Biochemist: What is the target?

Structural biologist: A DUF5615 domain-containing protein from Marinilabiliales, possibly just one domain of it. The site spans a strand, the following loop and nearby helices.

Biochemist: The target sequence is: MKFLADENLEYSIISFLRERDIDVIAVRDILKGVPDAEIINYAFQNNLIIITSDKDFGELTFRLRKPNHGIVLMRIAEDIPEEKADLLCKSLQKLGDKVMNKFVVVEKNSIRVRSIF

Our starting nanobody, numbered sequentially along its chain, is: EVQLLESGGGLVQPGGSLRLSCAASGRIFSINAVGWFRQAPGKGREFVATILTSSGKAYYGDSVKGRFTISRDNSKNTAYLQMNSLRAEDTAVYYCAALGSVRTSSGRTIVREYWGQGTQVTVSS

A model of the two together, with the target as the first chain:
Amino acid sequence: MKFLADENLEYSIISFLRERDIDVIAVRDILKGVPDAEIINYAFQNNLIIITSDKDFGELTFRLRKPNHGIVLMRIAEDIPEEKADLLCKSLQKLGDKVMNKFVVVEKNSIRVRSIF
Amino acid sequence: EVQLLESGGGLVQPGGSLRLSCAASGRIFSINAVGWFRQAPGKGREFVATILTSSGKAYYGDSVKGRFTISRDNSKNTAYLQMNSLRAEDTAVYYCAALGSVRTSSGRTIVREYWGQGTQVTVSS
């Protein structure tokens, strides 16, 4: 599985994931300046699962019905990026392939999974 | 291995024009996006422009809108940055970046980030 991190995801989290062999493309680099609607379309065309802290991807998915292969929304209130990154990594490892085609909300004490249709 | 090579930089007077080129070499299955970034002395890296190959849509930084145009020649795996009405503030090293799909020896398609080495643009007043 390959992920695309949106521009709101902290770089330290991206680095933490890459150190654990999670294949992540960072929007803040090459796709900077590209609107979220084009980012979701790009992710769909390239079989990428989006990792974001921006709840607007929920609107793009459920109200605007933009095709995608999955969204992982981080709703973690921790101030320490390394703790947020560790929780995200453990959540992805626990879910495995179950993140495919799902809207996943990762919180400090829960993981919520919703089907995308 | 995929390499990006920038060219077309140089010295130009204010109000002048330059055209930068970014050529991709190596085994790329497809190029998905090409971007230009710049870094002036003592400054951080600034977004200049990105073009999406599937839609052909281009996006620009606020400081260059209306003056710069990004374009792409699909037949040559080459992207261009046409820079018009150049100002002293445009003096920087310009970097090309690409998001490309490559096919591994196992037949998998993977997406990778590629960066060029940069080309100097100097606008003297």

Structural biologist: Every structure and binding effect here is computed, not measured. Each candidate is compared with the parent, the best design so far.

Biochemist: What about the nanobody edits Tyr59 to Gln and Val111 to Phe?

Structural biologist: Tyr59, in CDR2, covers target Gly33, Val34 and Pro35; Val111, in CDR3, meets target Ile25. The candidate scores below the parent and has no reliable pose. Losing a ring over that loop or crowding the strand could be responsible.

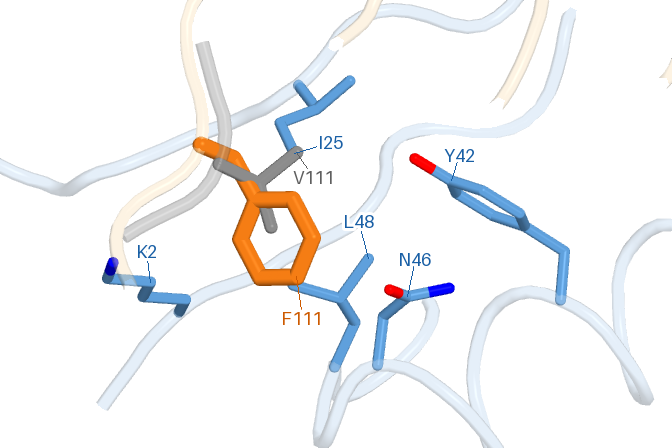
Val111 to Phe near target Ile25 and Tyr42, with the old side chain gray, the new one orange and target residues blue. Each close-up shows one of several predicted models, with close polar atoms joined by dashes; some don't hold up in repeat predictions, and the text doesn't count them.

Biochemist: And Leu99, Arg112 and Glu113 all to Tyr?

Structural biologist: Within CDR3, Leu99 contacts target Ile25, Ile30 and Leu31, Arg112 has no lasting partner, and Glu113 salt-bridges target Arg18 beside Asp29 and Ile30. These edits are predicted to diminish binding. The placement becomes uncertain; three rings may be too bulky here.

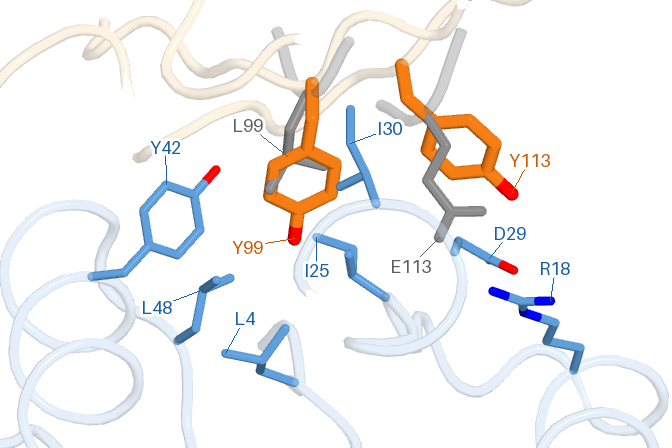
Leu99 to Tyr and Glu113 to Tyr near target Arg18, Ile25 and Ile30.

Biochemist: Leu52 to Ser, Tyr59 to Asn and Ala98 to Val?

Structural biologist: Leu52 and Tyr59 share target Val34, while Ala98 grazes target Ile30. The combination is computed to be unfavorable. No dependable pose emerges, perhaps because small polar residues cover Val34 poorly.

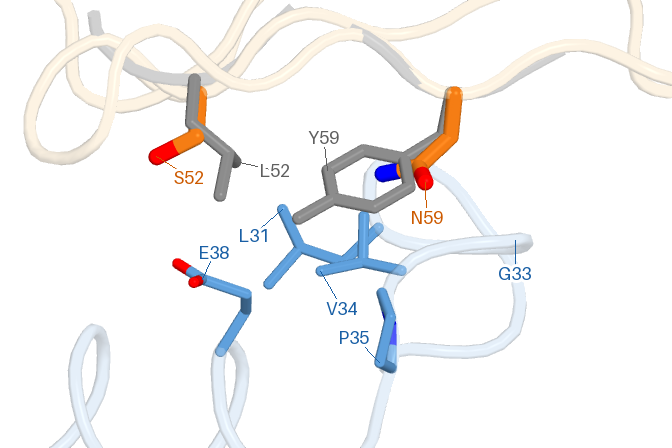
Tyr59 to Asn and Leu52 to Ser, overlaid on the parent's pose near target Val34 and Pro35.

Biochemist: What of Leu52 to Arg, Ala98 to Trp and Glu113 to Ala?

Structural biologist: These replace the Val34 contact, the light touch on Ile30 and the bridge to target Arg18. Affinity is expected to fall, so the starting design remains the parent. Without a trustworthy pose, I can only suspect the charge beside Val34 or the missing glutamate.

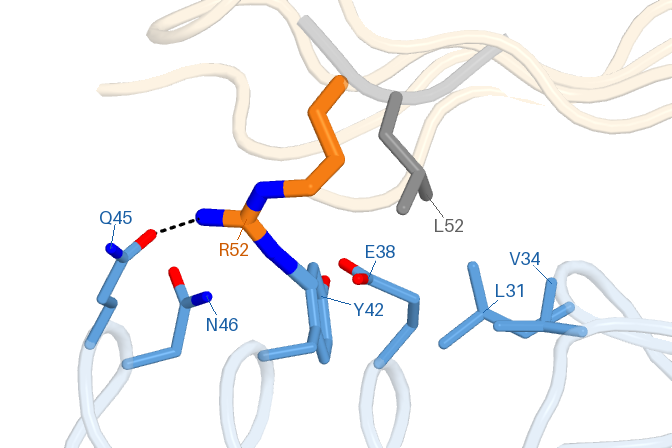
Leu52 to Arg near target Val34, Glu38 and Tyr42.

Biochemist: How do Asn32 to Trp and Gly100 to Ala fare?

Structural biologist: Asn32, in CDR1, rests against target Tyr42; Gly100 makes no consistent contact. This candidate scores above the parent and replaces it. Trp32 reaches target Ile25, Tyr42, Asn46 and Leu48, and binder Arg112 now leans on target Arg18 despite their like charges. Ala100 gains no partner, so the indole covering a largely hydrophobic patch is the likelier cause.

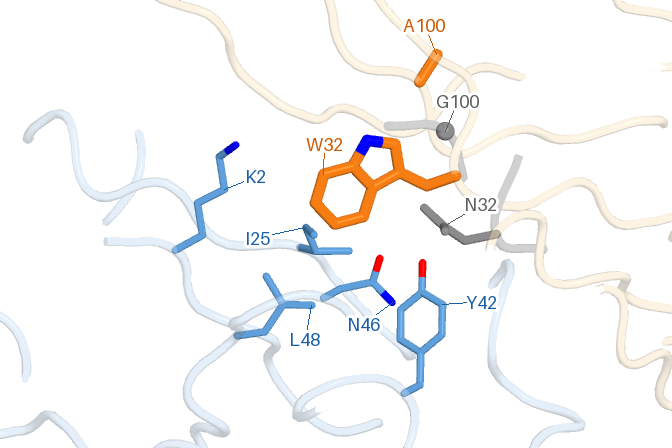
Asn32 to Trp and Gly100 to Ala, with target Ile25, Tyr42, Asn46 and Leu48.

Biochemist: Val111 to Ala with Arg112 to Thr?

Structural biologist: Val111 touches target Ile25, and Arg112 has that close approach to Arg18. The pair is predicted to boost binding and is carried forward. Ala111 keeps Ile25 while its backbone hydrogen-bonds to target Arg18 and the Ala26 backbone. Thr112 only brushes those two, and binder Ser54 gains a hydrogen bond to target Asn46. A smaller side chain may let the backbones meet, and removing charge repulsion could also help.

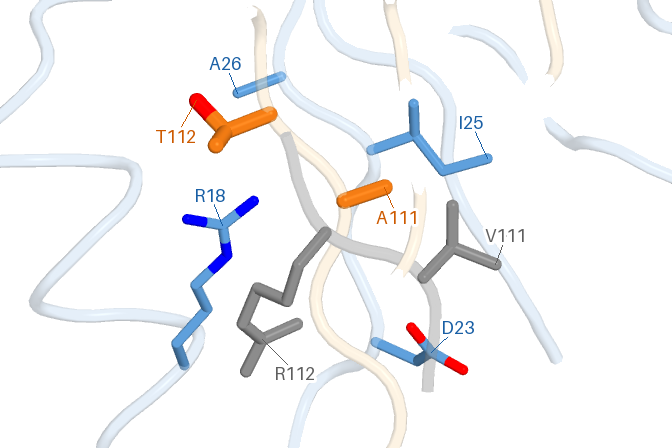
Val111 to Ala and Arg112 to Thr beside target Arg18, Ile25 and Ala26.

Biochemist: Trp32 to Tyr and Ser55 to Gln?

Structural biologist: Trp32 now spans target Lys2, Ile25, Tyr42, Asn46 and Leu48, with a hydrogen bond from its backbone to Tyr42. Ser55 skims target Gln45. The edits are expected to reduce affinity. Gln55 hydrogen-bonds to Gln45, but Tyr32 retains only Ile25 and Tyr42, suggesting that the smaller ring underfills the patch.

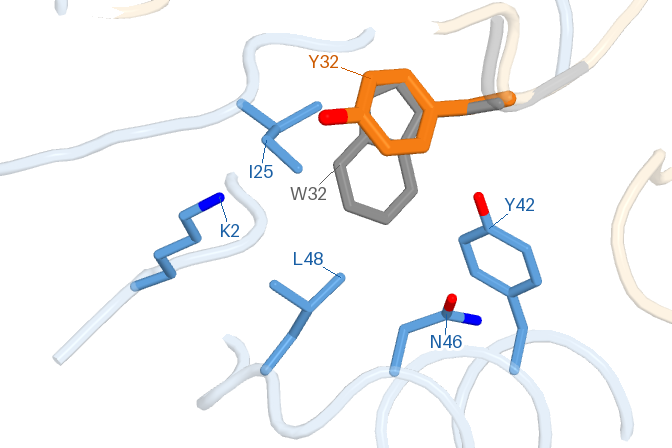
Trp32 to Tyr among target Ile25, Tyr42, Asn46 and Leu48.

Biochemist: Suppose Trp32 reverts to Asn and Ala111 to Val?

Structural biologist: Trp32 covers that patch, and Ala111 bonds to target Arg18 and Ala26. The candidate scores far below the parent. Asn32 reaches only Tyr42, Val111 keeps Ile25 without either hydrogen bond, and binder Leu52, Ser54 and Leu99 lose contacts too. Two anchors appear to weaken together.

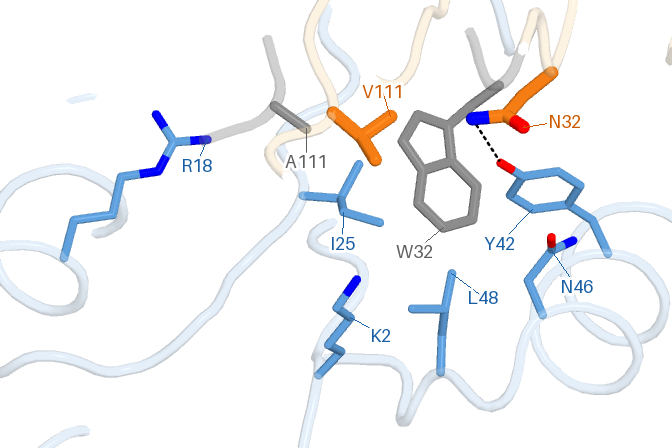
Trp32 to Asn and Ala111 to Val, with target Arg18, Ile25 and Tyr42.

Biochemist: And Trp32 to Asn with Thr53 to Trp?

Structural biologist: Thr53, in CDR2, lies at the edge of target Tyr42, which Trp32 also contacts. This is computed to be unfavorable. Asn32 again holds only Tyr42, Trp53 finds no stable partner, and binder Ser54 loses target Asn46. The relocated indole apparently cannot substitute. The drop is milder than with Val111, consistent with Ala111 mattering.

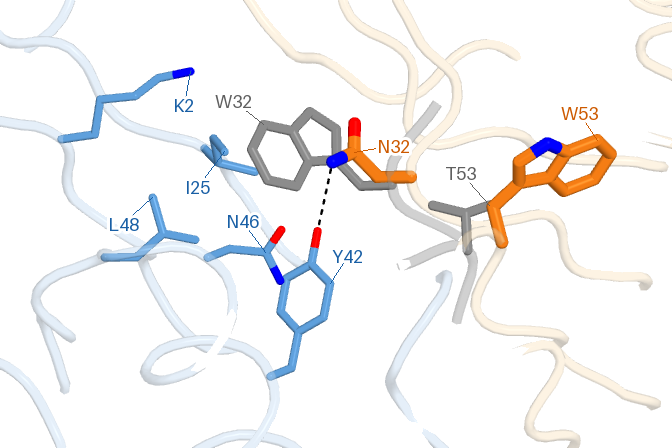
Trp32 to Asn and Thr53 to Trp, with target Ile25, Tyr42 and Leu48.

Biochemist: What happens with Phe29 to Leu and Val34 to Ile in the nanobody's CDR1?

Structural biologist: Phe29 has no regular target contact, and binder Val34 just reaches target Ile30. The edits are expected to enhance affinity, giving a new parent. Their own contacts are unchanged, but binder Thr53 and Ser54 gain hydrogen bonds to target Tyr42. Repacking within the nanobody might reposition CDR2.

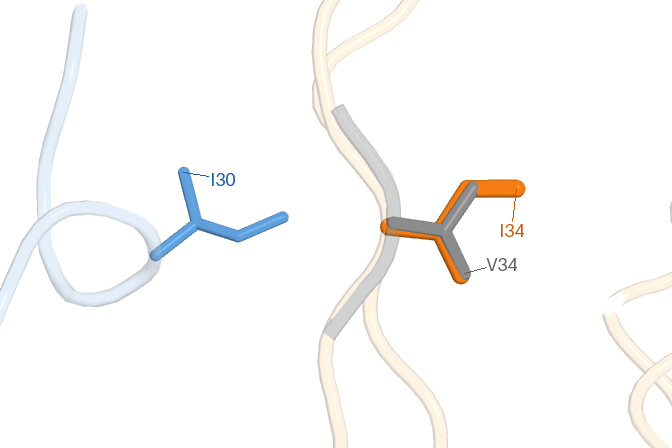
Binder Val34 to Ile beside target Ile30.

Biochemist: Ala98 to Trp with Thr104 to Asp?

Structural biologist: Ala98 grazes target Ile30; Thr104, also in CDR3, lacks a persistent partner. The result is computed to be favorable and becomes the parent. Neither residue gains contacts. Binder Thr50 picks up target Val34, while Thr53 and Ser55 lose interactions with target Tyr42, which hardly explains the gain. Trp98 is tolerated here, so the earlier candidate containing it may have suffered from its other edits.

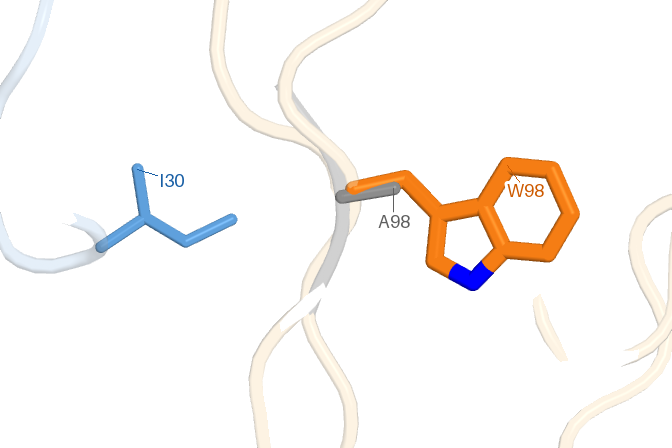
Ala98 to Trp beside target Ile30.

Biochemist: Ile34 back to Val, plus Ser54 to Arg?

Structural biologist: Ile34 lightly touches target Ile30, and Ser54 hydrogen-bonds to target Asn46. The candidate scores about level with the parent, which stays. Binder Val34 keeps the light touch. Arg54 lies along Tyr42 and Asn46, bonding to Tyr42 through its backbone, and binder Trp32, Leu52 and Ser55 add contacts. Either the edits offset each other or those additions are worth little.

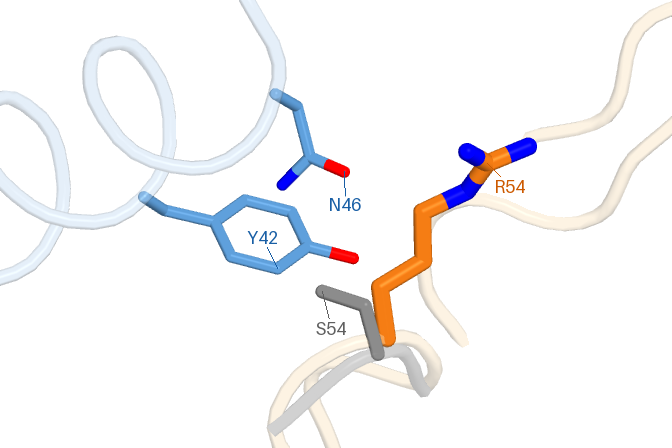
Ser54 to Arg against target Tyr42 and Asn46.

Biochemist: How about Ser55 to Ile, Ala111 to Ser and Glu113 to Leu?

Structural biologist: Ser55 skims target Gln45, and Ala111 holds Arg18, Ile25 and Ala26. Glu113 now hydrogen-bonds to the backbone of target Arg28, Asp29 and Ile30, despite Asp29's like charge. This set is predicted to diminish binding sharply. Ile55 gains Tyr42, but Ser111 loses the Ala26 bond, Leu113 retains only Ile30, and binder Trp115 leaves Asp29. Leucine's side chain cannot accept hydrogen bonds from backbone amides, which probably contributes.

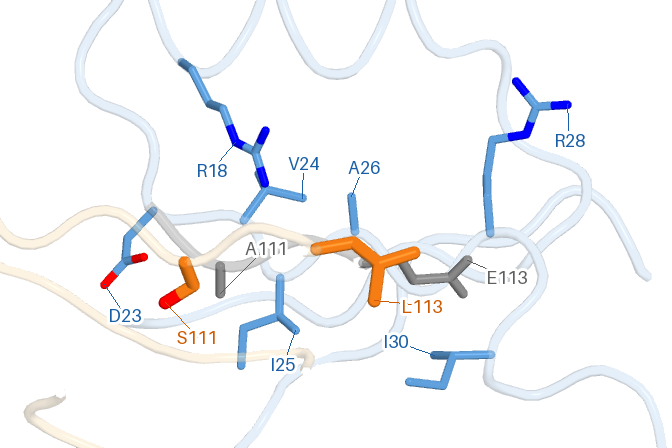
Glu113 to Leu and Ala111 to Ser near target Arg18, Ala26, Arg28 and Ile30.

Biochemist: Ser54 to Arg, Ser101 to Gly and Thr109 to Pro?

Structural biologist: Ser54 bonds to target Asn46; the two CDR3 residues have no firm target contacts. The trio scores above the parent and takes its place. Arg54 and its neighbors make the same additions as before, Gly101 has no partner, and Pro109 brushes target Asp23. Since Arg54 with binder Val34 was neutral, the gain may depend on keeping Ile34 or on glycine and proline shaping CDR3.

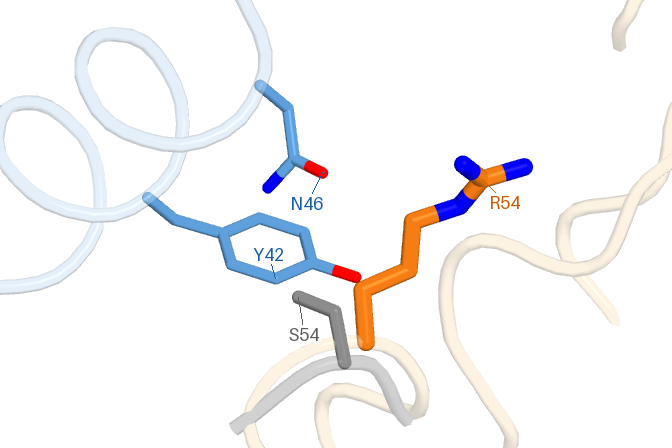
Ser54 to Arg alongside target Tyr42 and Asn46.

Biochemist: And Ile34 to Ala, Tyr59 to Gly and Arg108 to Lys?

Structural biologist: Ile34 grazes target Ile30, Tyr59 covers target Val34 and Pro35 and hydrogen-bonds to Glu38, and Arg108 salt-bridges target Asp21. The changes are expected to reduce affinity greatly. No convincing pose remains. Removing the ring is a plausible cause, though shrinking Ile34 could also loosen the nanobody's core.

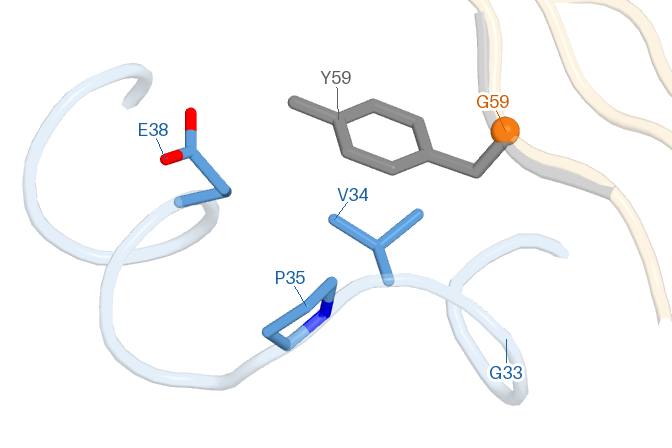
Tyr59 to Gly, overlaid on the parent's pose near target Val34, Pro35 and Glu38.

Biochemist: Which design is best overall?

Structural biologist: The candidate that added Arg54, Gly101 and Pro109. It also inherits Leu29, Trp32, Ile34, Trp98, Ala100, Asp104, Ala111 and Thr112, and scores far above the start, with a confidently predicted interface.

Its sequence is: EVQLLESGGGLVQPGGSLRLSCAASGRILSIWAIGWFRQAPGKGREFVATILTRSGKAYYGDSVKGRFTISRDNSKNTAYLQMNSLRAEDTAVYYCAWLAGVRDSSGRPIATEYWGQGTQVTVSS

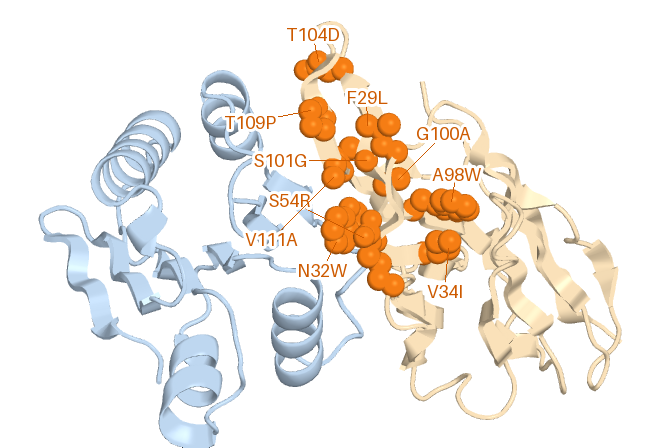
The final complex, with the target pale blue, the binder pale orange and side chains that differ from the start as orange spheres.

Biochemist: So what does this target want from a binder?

Structural biologist: The predictions favor a large aromatic, Trp32, over target Ile25, Asn46 and Leu48, beside Tyr42. They favor small Ala111, whose backbone pairs with target Ala26, and a carboxylate, Glu113, against the backbone from target Arg28 to Ile30. Binder Phe37 and Leu99 supply hydrophobic cover for target Ile30, as Leu52 and Tyr59 do for target Val34. Binder Arg45, Lys57 and Arg108 complement target Asp29, Glu38 and Asp21, respectively.

Edits always came in groups, so individual credit is an inference. Still, the predictions argue against smaller residues at binder position 32, larger ones at 111, polar replacements for Leu52, and giving up either the ring of Tyr59 or the carboxylate of Glu113.